The target was a type II toxin-antitoxin system RelE/ParE family toxin from Myxococcota.

Target sequence: MKRARIRLTVDAARQARDAAAWWIENRPAAPSLFREELAALLNLLRTAPEVGAPHAHRRIKGVRRAPLPTSRYLVYYMYDPSAGEVLVLAVWSALRGRPPRLSLK

Starting nanobody (VHH), numbered sequentially along the chain: QLQLVESGGGLVQAGGSLRLSCTASGSATTMGWFRQGPGKEREFVASIFVRGGTTYYVDSVKGRFTISRDNAKNTLYLQMNSLKSEDTAVYYCAAISESNSSDWGHWGKGTRVTVSS

In silico complex, binder last:
């Protein structure tokens, strides 16, 4: 079974770290929940990169979006099947009410 | 030591329905179904996060297949409706354990589904 490589942009990595830190500080009853859910979704994307819903973006084509189960974060990503790579563009709270700015860097 | 045992495969006419089951012997964070059709690579079908119950599906089965789980029985199900000949495959139950959340490390032996036209 083929597995895609996962890569995060600089912004997505920072957003993931910030979310994990926020979760630890603000949800002490389940401090690792966000990190566990993100890891599980990223592992799913290694084997099933096309499960995210297509997400229209003005500048960047091929964006997909997938929710984390309970932490209310969304993962924005692209999949390049010829390169076998998933590029995570953003890790973004669904509670913010606006979409993230997306960058390929 | 998480063991997974599938059941419920069989021969069914196109347009018919079938329900697969998978009993797990331990704890998982994510459970799912994969399938391998004749001459094809194994592909993802559906998954469910044990906590919260969020489901994911490959596009080709959305609206036809439903993944679900009975927590008390530690059993995963796949309800397959409106079956097509393209759904013919060996279906594998798979799980991601709590001790290693980065990989699909646990697999059943599979159950064969044949959809005749």
């Amino acid at each position: 079974m083929k597995r895609a490589r996962i890569r995060l942009t600089v912004d997505a990595a920072r957003q993931a770290r910030d979310a994990a830190a926020w979760w630890i500080e603000n949800r002490p009853a389940a401090p690792s929940l966000f990190r566990e859910e993100l890891a599980a979704l990223l592992n799913l994307l290694r084997t099933a990169p096309e499960v995210g819903a297509p997400h229209a973006h003005r500048r960047i084509k091929g964006v997909r979006r997938a929710p984390l189960p309970t932490s209310r974060y969304l993962v924005y990503y692209m999949y390049d099947p010829s390169a076998g790579e998933v590029l995570v563009l953003a890790v973004w709270s669904a509670l913010r009410g606006r979409p993230p700015r997306l960058s390929l860097k | 030591q998480l063991q997974l045992v599938e059941s419920g495969g069989g021969l069914v006419q196109a347009g018919g329905s079938l329900r697969l089951s998978c009993t797990a012997s331990g704890s998982a964070t994510t459970m799912g179904w994969f399938r391998q059709g004749p001459g094809k690579e194994r592909e993802f079908v559906a998954s469910i996060f044990v906590r919260g119950g969020t489901t994911y599906y490959v596009d080709s089965v959305k609206g036809r297949f439903t993944i679900s789980r009975d927590n008390a029985k530690n059993t995963l199900y796949l309800q397959m409706n409106s079956l097509k000949s393209e759904d013919t495959a060996v279906y594998y139950c798979a799980a991601i354990s709590e001790s290693n959340s980065s990989d699909w490390g646990h697999w059943g032996k599979g159950t064969r589904v044949t959809v005749s036209s």

The structures and the effect of every sequence change were inferred by computation, not measured.

## Step 1: R51P

When R51P was introduced, the predicted complex with the target was about as tight as before. Arginine had rested on target L33, whereas proline only grazed L33 and E36. Binder F49 meanwhile left target P69 and picked up L33, E36 and E37, which may have offset the loss. The starting design remained the parent.

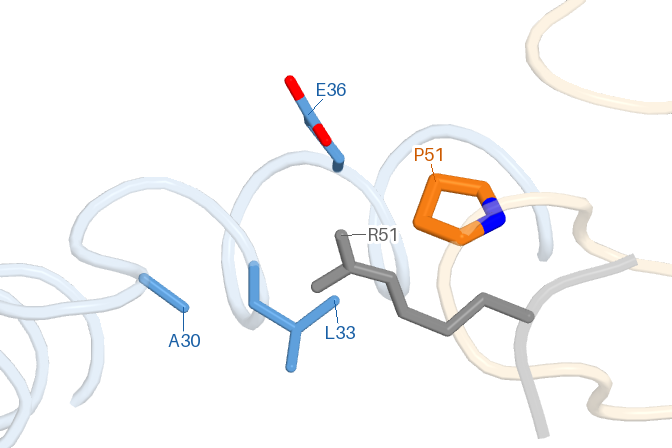
R51P beside target A30, L33 and E36, with the old side chain gray, the new one orange and target residues blue. In every panel, a dashed line is a polar contact in that particular model; the text counts only contacts that most of the models share.

## Step 2: R51I/T54V/Y56M

Carrying R51I/T54V/Y56M, the binder formed a far weaker predicted interaction than the parent did. Binder T54 and Y56 had hydrogen-bonded to the target backbone at P69 and P67, respectively, and the tyrosine ring had covered target L41, L44 and V51. The variant could not be placed reliably, so loss of the ring is only one possible explanation. The parent was kept.

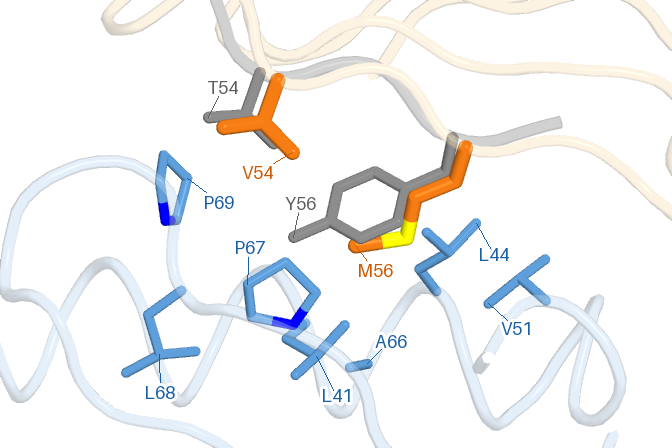
Y56M and T54V with target L41, L44, V51 and A66 through P69.

## Step 3: T54I/S101L/D103A

The modelled interface after T54I/S101L/D103A was plausibly more stable, and this variant became the parent. I54 gave up threonine's hydrogen bond but lay against both target P67 and P69. L101 reached E36 and A39 on the target helix, which serine had hardly met. A103 lost the salt bridge to target R3, while the backbone of binder S102 gained a hydrogen bond to that arginine and binder Y56 reached target A66. Added nonpolar contact may have outweighed the lost polar bonds.

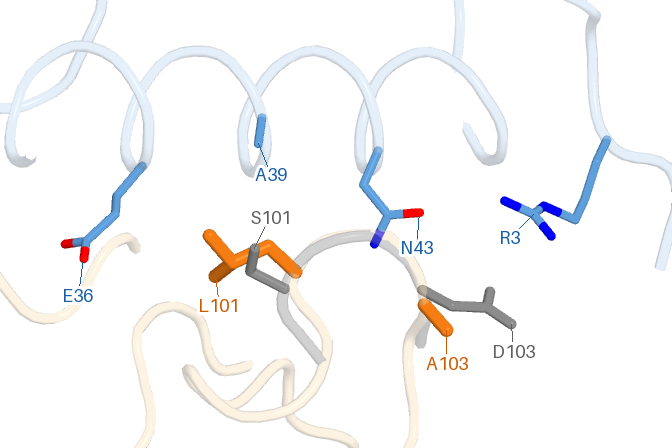
S101L and D103A with target R3, E36, A39 and N43.

## Step 4: I54T

Against the parent, the I54T variant lost heavily on predicted affinity. Threonine recovered its hydrogen bond to the target P69 backbone but no longer reached P67. Binder F49, Y56 and I96 also lost their packing against target L41, A66 and N43, respectively. New polar links, from binder D59 to target R64 and from the binder L101 backbone to target N43, apparently did not compensate. In this background isoleucine seemed to support the surrounding packing, and it was retained.

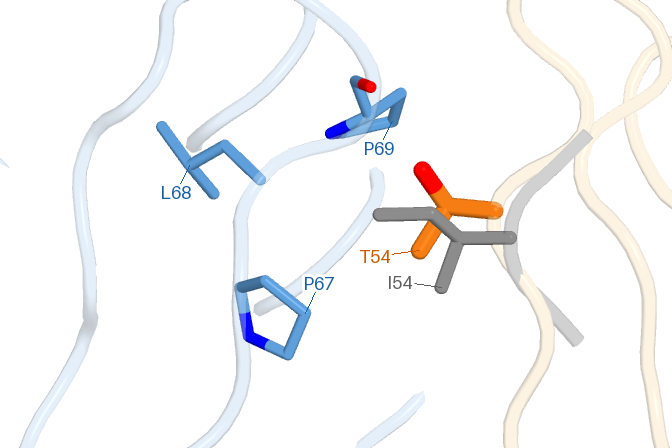
I54T beside target P67, L68 and P69.

## Step 5: L101S

When L101S was introduced, the predicted complex was weaker. Leucine had lain across target E36 and A39, while the shorter serine only brushed A39 and N43, and binder Y56 lost touch with target A66. This single reversion suggested that leucine's reach onto the helix had contributed to the gain in step 3. L101 stayed.

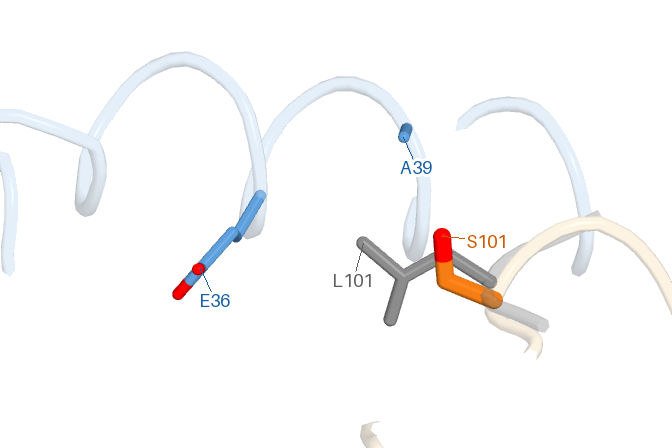
L101S beside target E36 and A39.

## Step 6: A103D

Carrying A103D, the binder formed a predicted interaction that roughly matched the parent's. Alanine had made only marginal contact with target N43, and aspartate restored the salt bridge to target R3. Such ion pairs often do little more than repay the cost of shedding water, which may explain the tie. The parent kept A103.

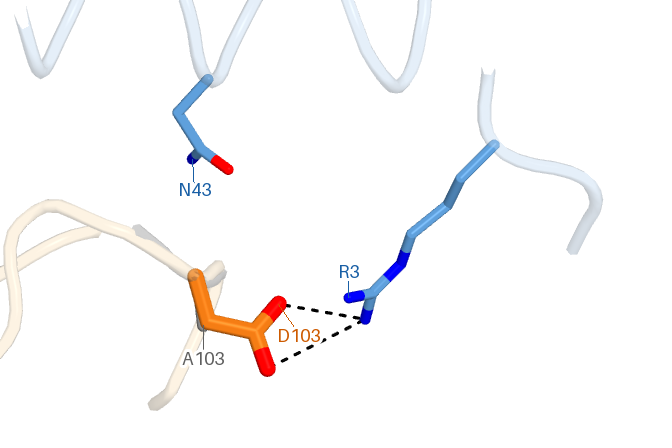
A103D with target R3 and N43.

## Step 7: W104L

The modelled interface after W104L was plausibly far less stable. Tryptophan had both packed against target T47 and hydrogen-bonded to it, whereas the leucine variant had no dependable binding arrangement. Leucine lacks the indole's broad face and its NH donor, and either could have mattered. W104 was kept.

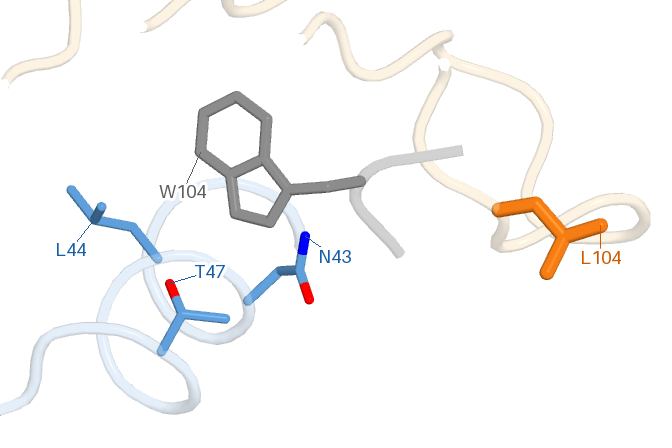
W104L laid onto the parent's pose, with target N43, L44 and T47.

## Step 8: F49R/R51A/G52V

Against the parent, the F49R/R51A/G52V variant lost by a wide margin on predicted affinity and was dropped. Binder F49 had sat among target A40, L41 and P69, binder R51 on target L33, and binder G52 at the edge of target P69 and T70. The variant's placement was too uncertain to give new contacts. A charge in that nonpolar patch would probably be costly, although valine could also have strained the binder loop.

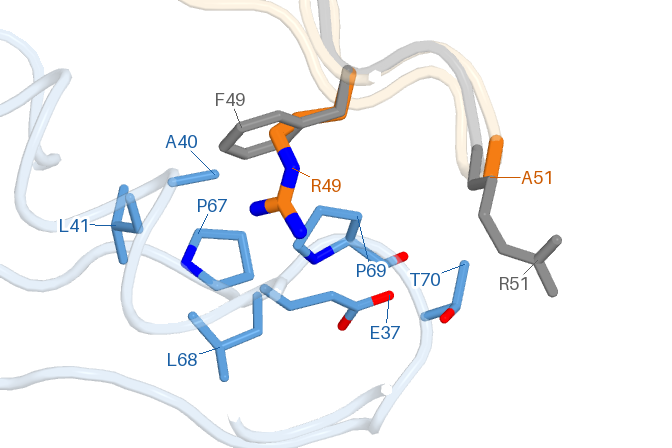
F49R and R51A laid onto the parent's pose, with target E37, A40, L41 and P67 through T70.

## Step 9: Y56V

When Y56V was introduced, the predicted complex was far weaker, with no reliable geometry. Tyrosine had spanned target L41, L44, V51 and A66 and hydrogen-bonded to the P67 backbone. Valine is hydrophobic but probably too short to bridge the target's helix and strand. The parent was unchanged.

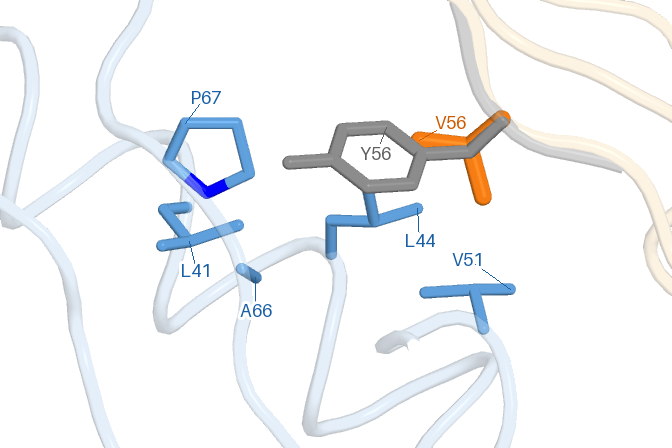
Y56V laid onto the parent's pose, with target L41, L44, V51, A66 and P67.

## Step 10: F49D/S102T/W104F

Carrying F49D/S102T/W104F, the binder was predicted to interact far more weakly than the parent, which stayed in place. No trustworthy arrangement emerged. Aspartate put a charge where phenylalanine had met target A40, L41 and P69, and F104 could not offer tryptophan's hydrogen bond to target T47. Binder S102 had bonded to target R3 through its backbone, making that change a less obvious suspect, though none was isolated.

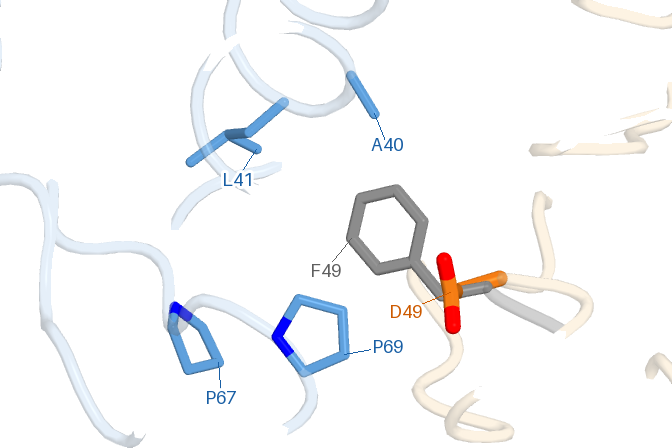
F49D with target A40, L41, P67 and P69.

## Step 11: I54T/I96V/E98Y

The modelled interface after I54T/I96V/E98Y was plausibly far more stable, and all three changes passed into the new parent. T54 kept isoleucine's contact with target P69 and lost P67, but now hydrogen-bonded to target E37 and T70. V96 only skimmed target N43, where isoleucine had packed, and Y98, like the glutamate before it, scarcely met target E36. Binder W104 lost its packing against target T47.

These contacts do not fully explain the gain, since I54T alone had been very costly in step 4. Threonine's different partners may have helped, as may removing a negative charge near target E36, but the credit belongs to the combination.

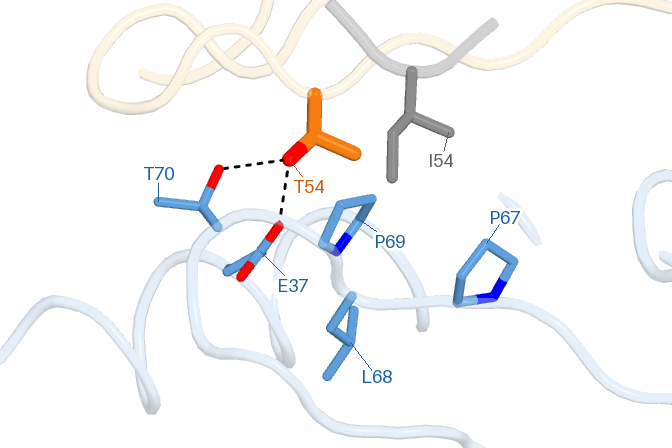
I54T with target E37 and P67 through T70.

## Step 12: V96I/L101P/S102T

Against the new parent, the V96I/L101P/S102T variant lost heavily on predicted affinity and was set aside. The contacts gave little reason: binder positions 96 and 101 touched the target helix only lightly before and after, T102 kept the backbone bond to target R3, and binder W104 regained packing against target T47. Proline may have restricted the binder loop unfavorably, but it was not tested alone.

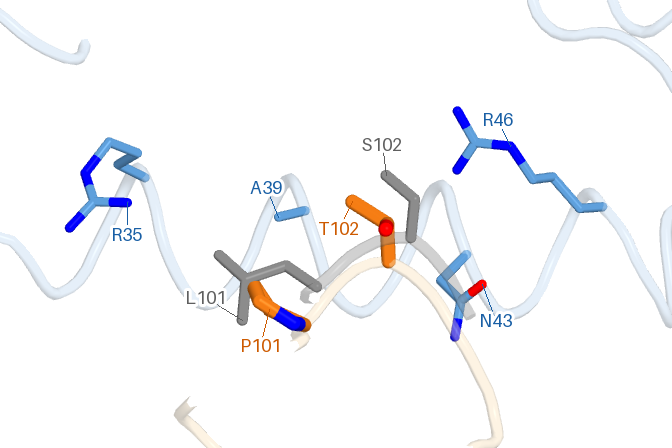
S102T and L101P with target R35, A39, N43 and R46.

## Step 13: S47T/F49W/G53N

When S47T/F49W/G53N was introduced, the predicted complex was weaker. T47 settled against target L44, which serine had only grazed. Binder F49 lay on target L33, E36 and E37 in this parent, whereas tryptophan occupied A40, L41, L44 and P69. N53 lost glycine's faint contact with target T70. The added nonpolar contacts do not account for the loss, which might reflect crowding or the removal of a flexible glycine. None of the changes was kept.

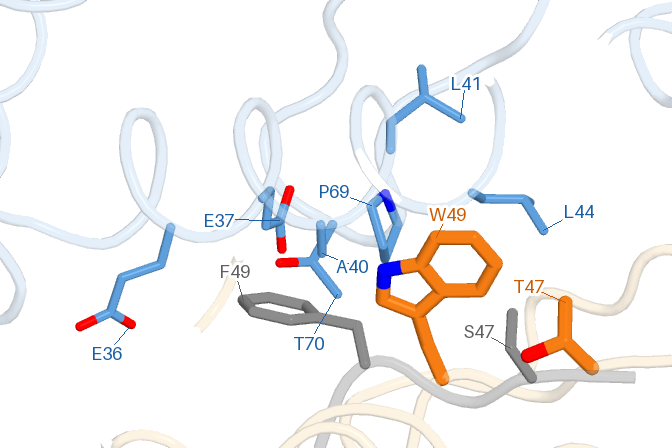
F49W and S47T with target E36, E37, A40, L41, L44, P69 and T70.

## Step 14: S102G

Carrying S102G, the binder formed a predicted interaction about equal to the parent's. Glycine preserved the hydrogen bond to target R3, as might be expected for a bond made by the backbone, and binder W104 again packed against target T47. The serine side chain appeared dispensable, although the parent retained it.

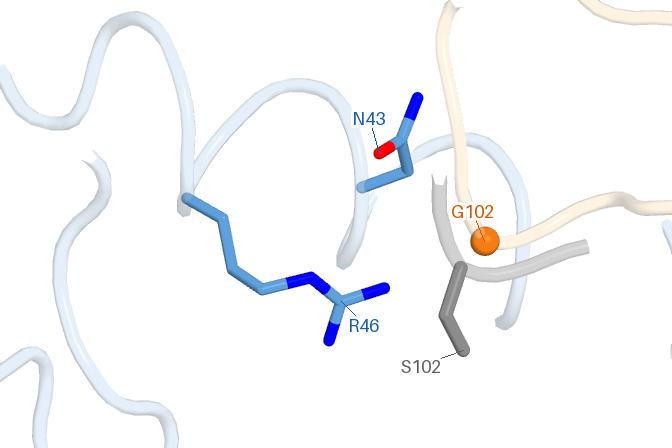
S102G near target N43 and R46.

## Step 15: F49H/R51H/T54Y

The modelled interface after F49H/R51H/T54Y was plausibly far less stable. H49 lost phenylalanine's packing and barely reached target A40. H51 had no consistent partner, where arginine had hydrogen-bonded to target S32, rested on L33 and formed a salt bridge with E36. Y54 covered target P67 and P69 but lost the bonds to E37 and T70, and binder Y56 slipped off target L41. Any of these losses could have contributed, and the parent stood.

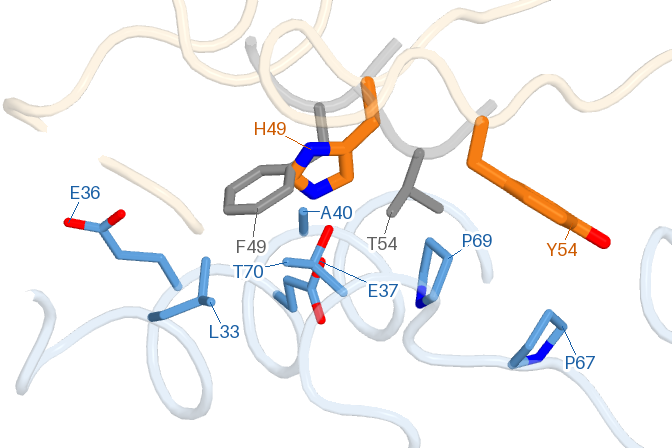
F49H and T54Y with target L33, E36, E37, A40, P67, P69 and T70.

## Step 16: R51K/Y98H/S102D

Against the parent, the R51K/Y98H/S102D variant roughly tied on predicted affinity and was not adopted. K51 stayed on target L33 without arginine's polar bonds, H98 had no regular target contact, and D102 kept the backbone bond to target R3. Binder W104 gained packing against target T47, while binder T54 lost it at target P69. As in step 6, a salt bridge seemed to count for little.

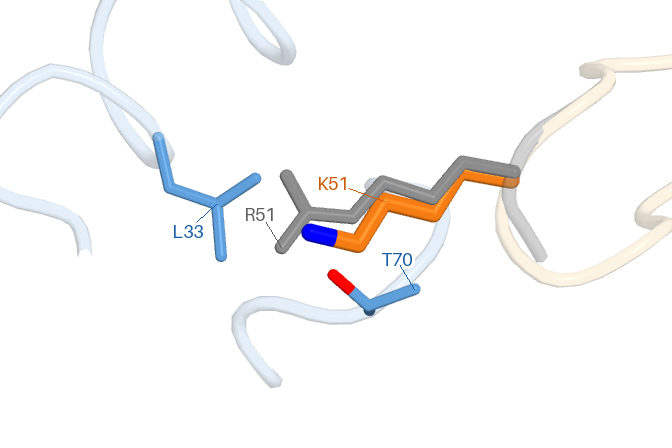
R51K beside target L33 and T70, with the parent laid onto the variant's pose.

## Step 17: Y56F

When Y56F was introduced, the predicted complex was tighter, and the change was kept. In the parent, tyrosine had touched target L41 and L44 and hydrogen-bonded to the P67 backbone. Phenylalanine gave up that bond but packed against L41, L44, V51, A66 and P67, and binder W104 regained its packing against target T47. Without a hydroxyl to satisfy, the ring may have seated more fully. Together with Y56V, this suggested that the ring mattered more than its hydrogen bond.

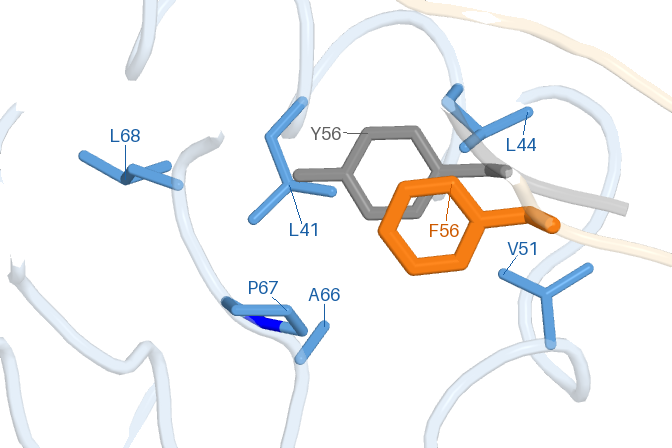
Y56F with target L41, L44, V51 and A66 through L68.

## What the predictions favored

The best design came from step 17. It differed from the start by Y56F/I96V/E98Y/S101L/D103A, ranked far above it and had a confidently predicted interface.

Final sequence: QLQLVESGGGLVQAGGSLRLSCTASGSATTMGWFRQGPGKEREFVASIFVRGGTTFYVDSVKGRFTISRDNAKNTLYLQMNSLKSEDTAVYYCAAVSYSNLSAWGHWGKGTRVTVSS

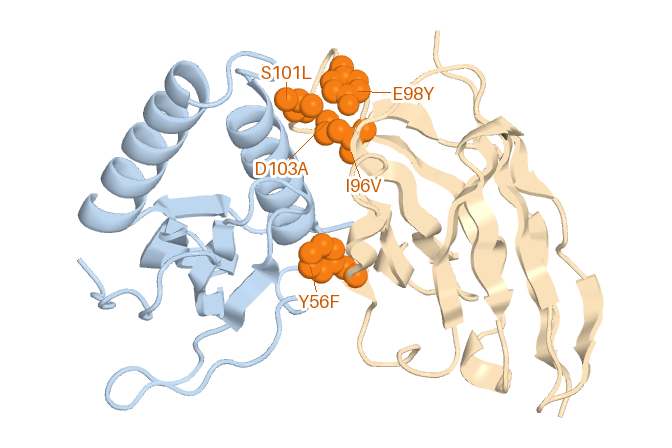
The whole final complex, with the target pale blue, the binder pale orange and the side chains that differ from the start as orange spheres.

The predictions favored aromatic side chains over the target's nonpolar surface. Binder position 56 did best as phenylalanine, spanning target L41, L44, V51, A66 and P67, and position 104 favored tryptophan against target T47. Binder F49 finished on target A40, L41 and P69, and every variant replacing it fared worse, though always with other changes. Binder F34, F44 and W107 extended the interface over target M1, L44, T47, A48 and V51 but were never varied.

Around this core, leucine outperformed serine at binder position 101, facing target E36 and A39. Position 54 depended on context: isoleucine was preferred alongside binder I96 and E98, while the best designs combined threonine with V96 and Y98. Binder positions 51, 102 and 103 were more tolerant, and salt bridges to target R3 or E36 brought no clear predicted benefit.

The clearest changes to avoid were smaller aliphatic residues at binder positions 56 and 104. With less certainty, because they came in combinations, the predictions also disfavored charged or polar residues at binder position 49 and proline at 101.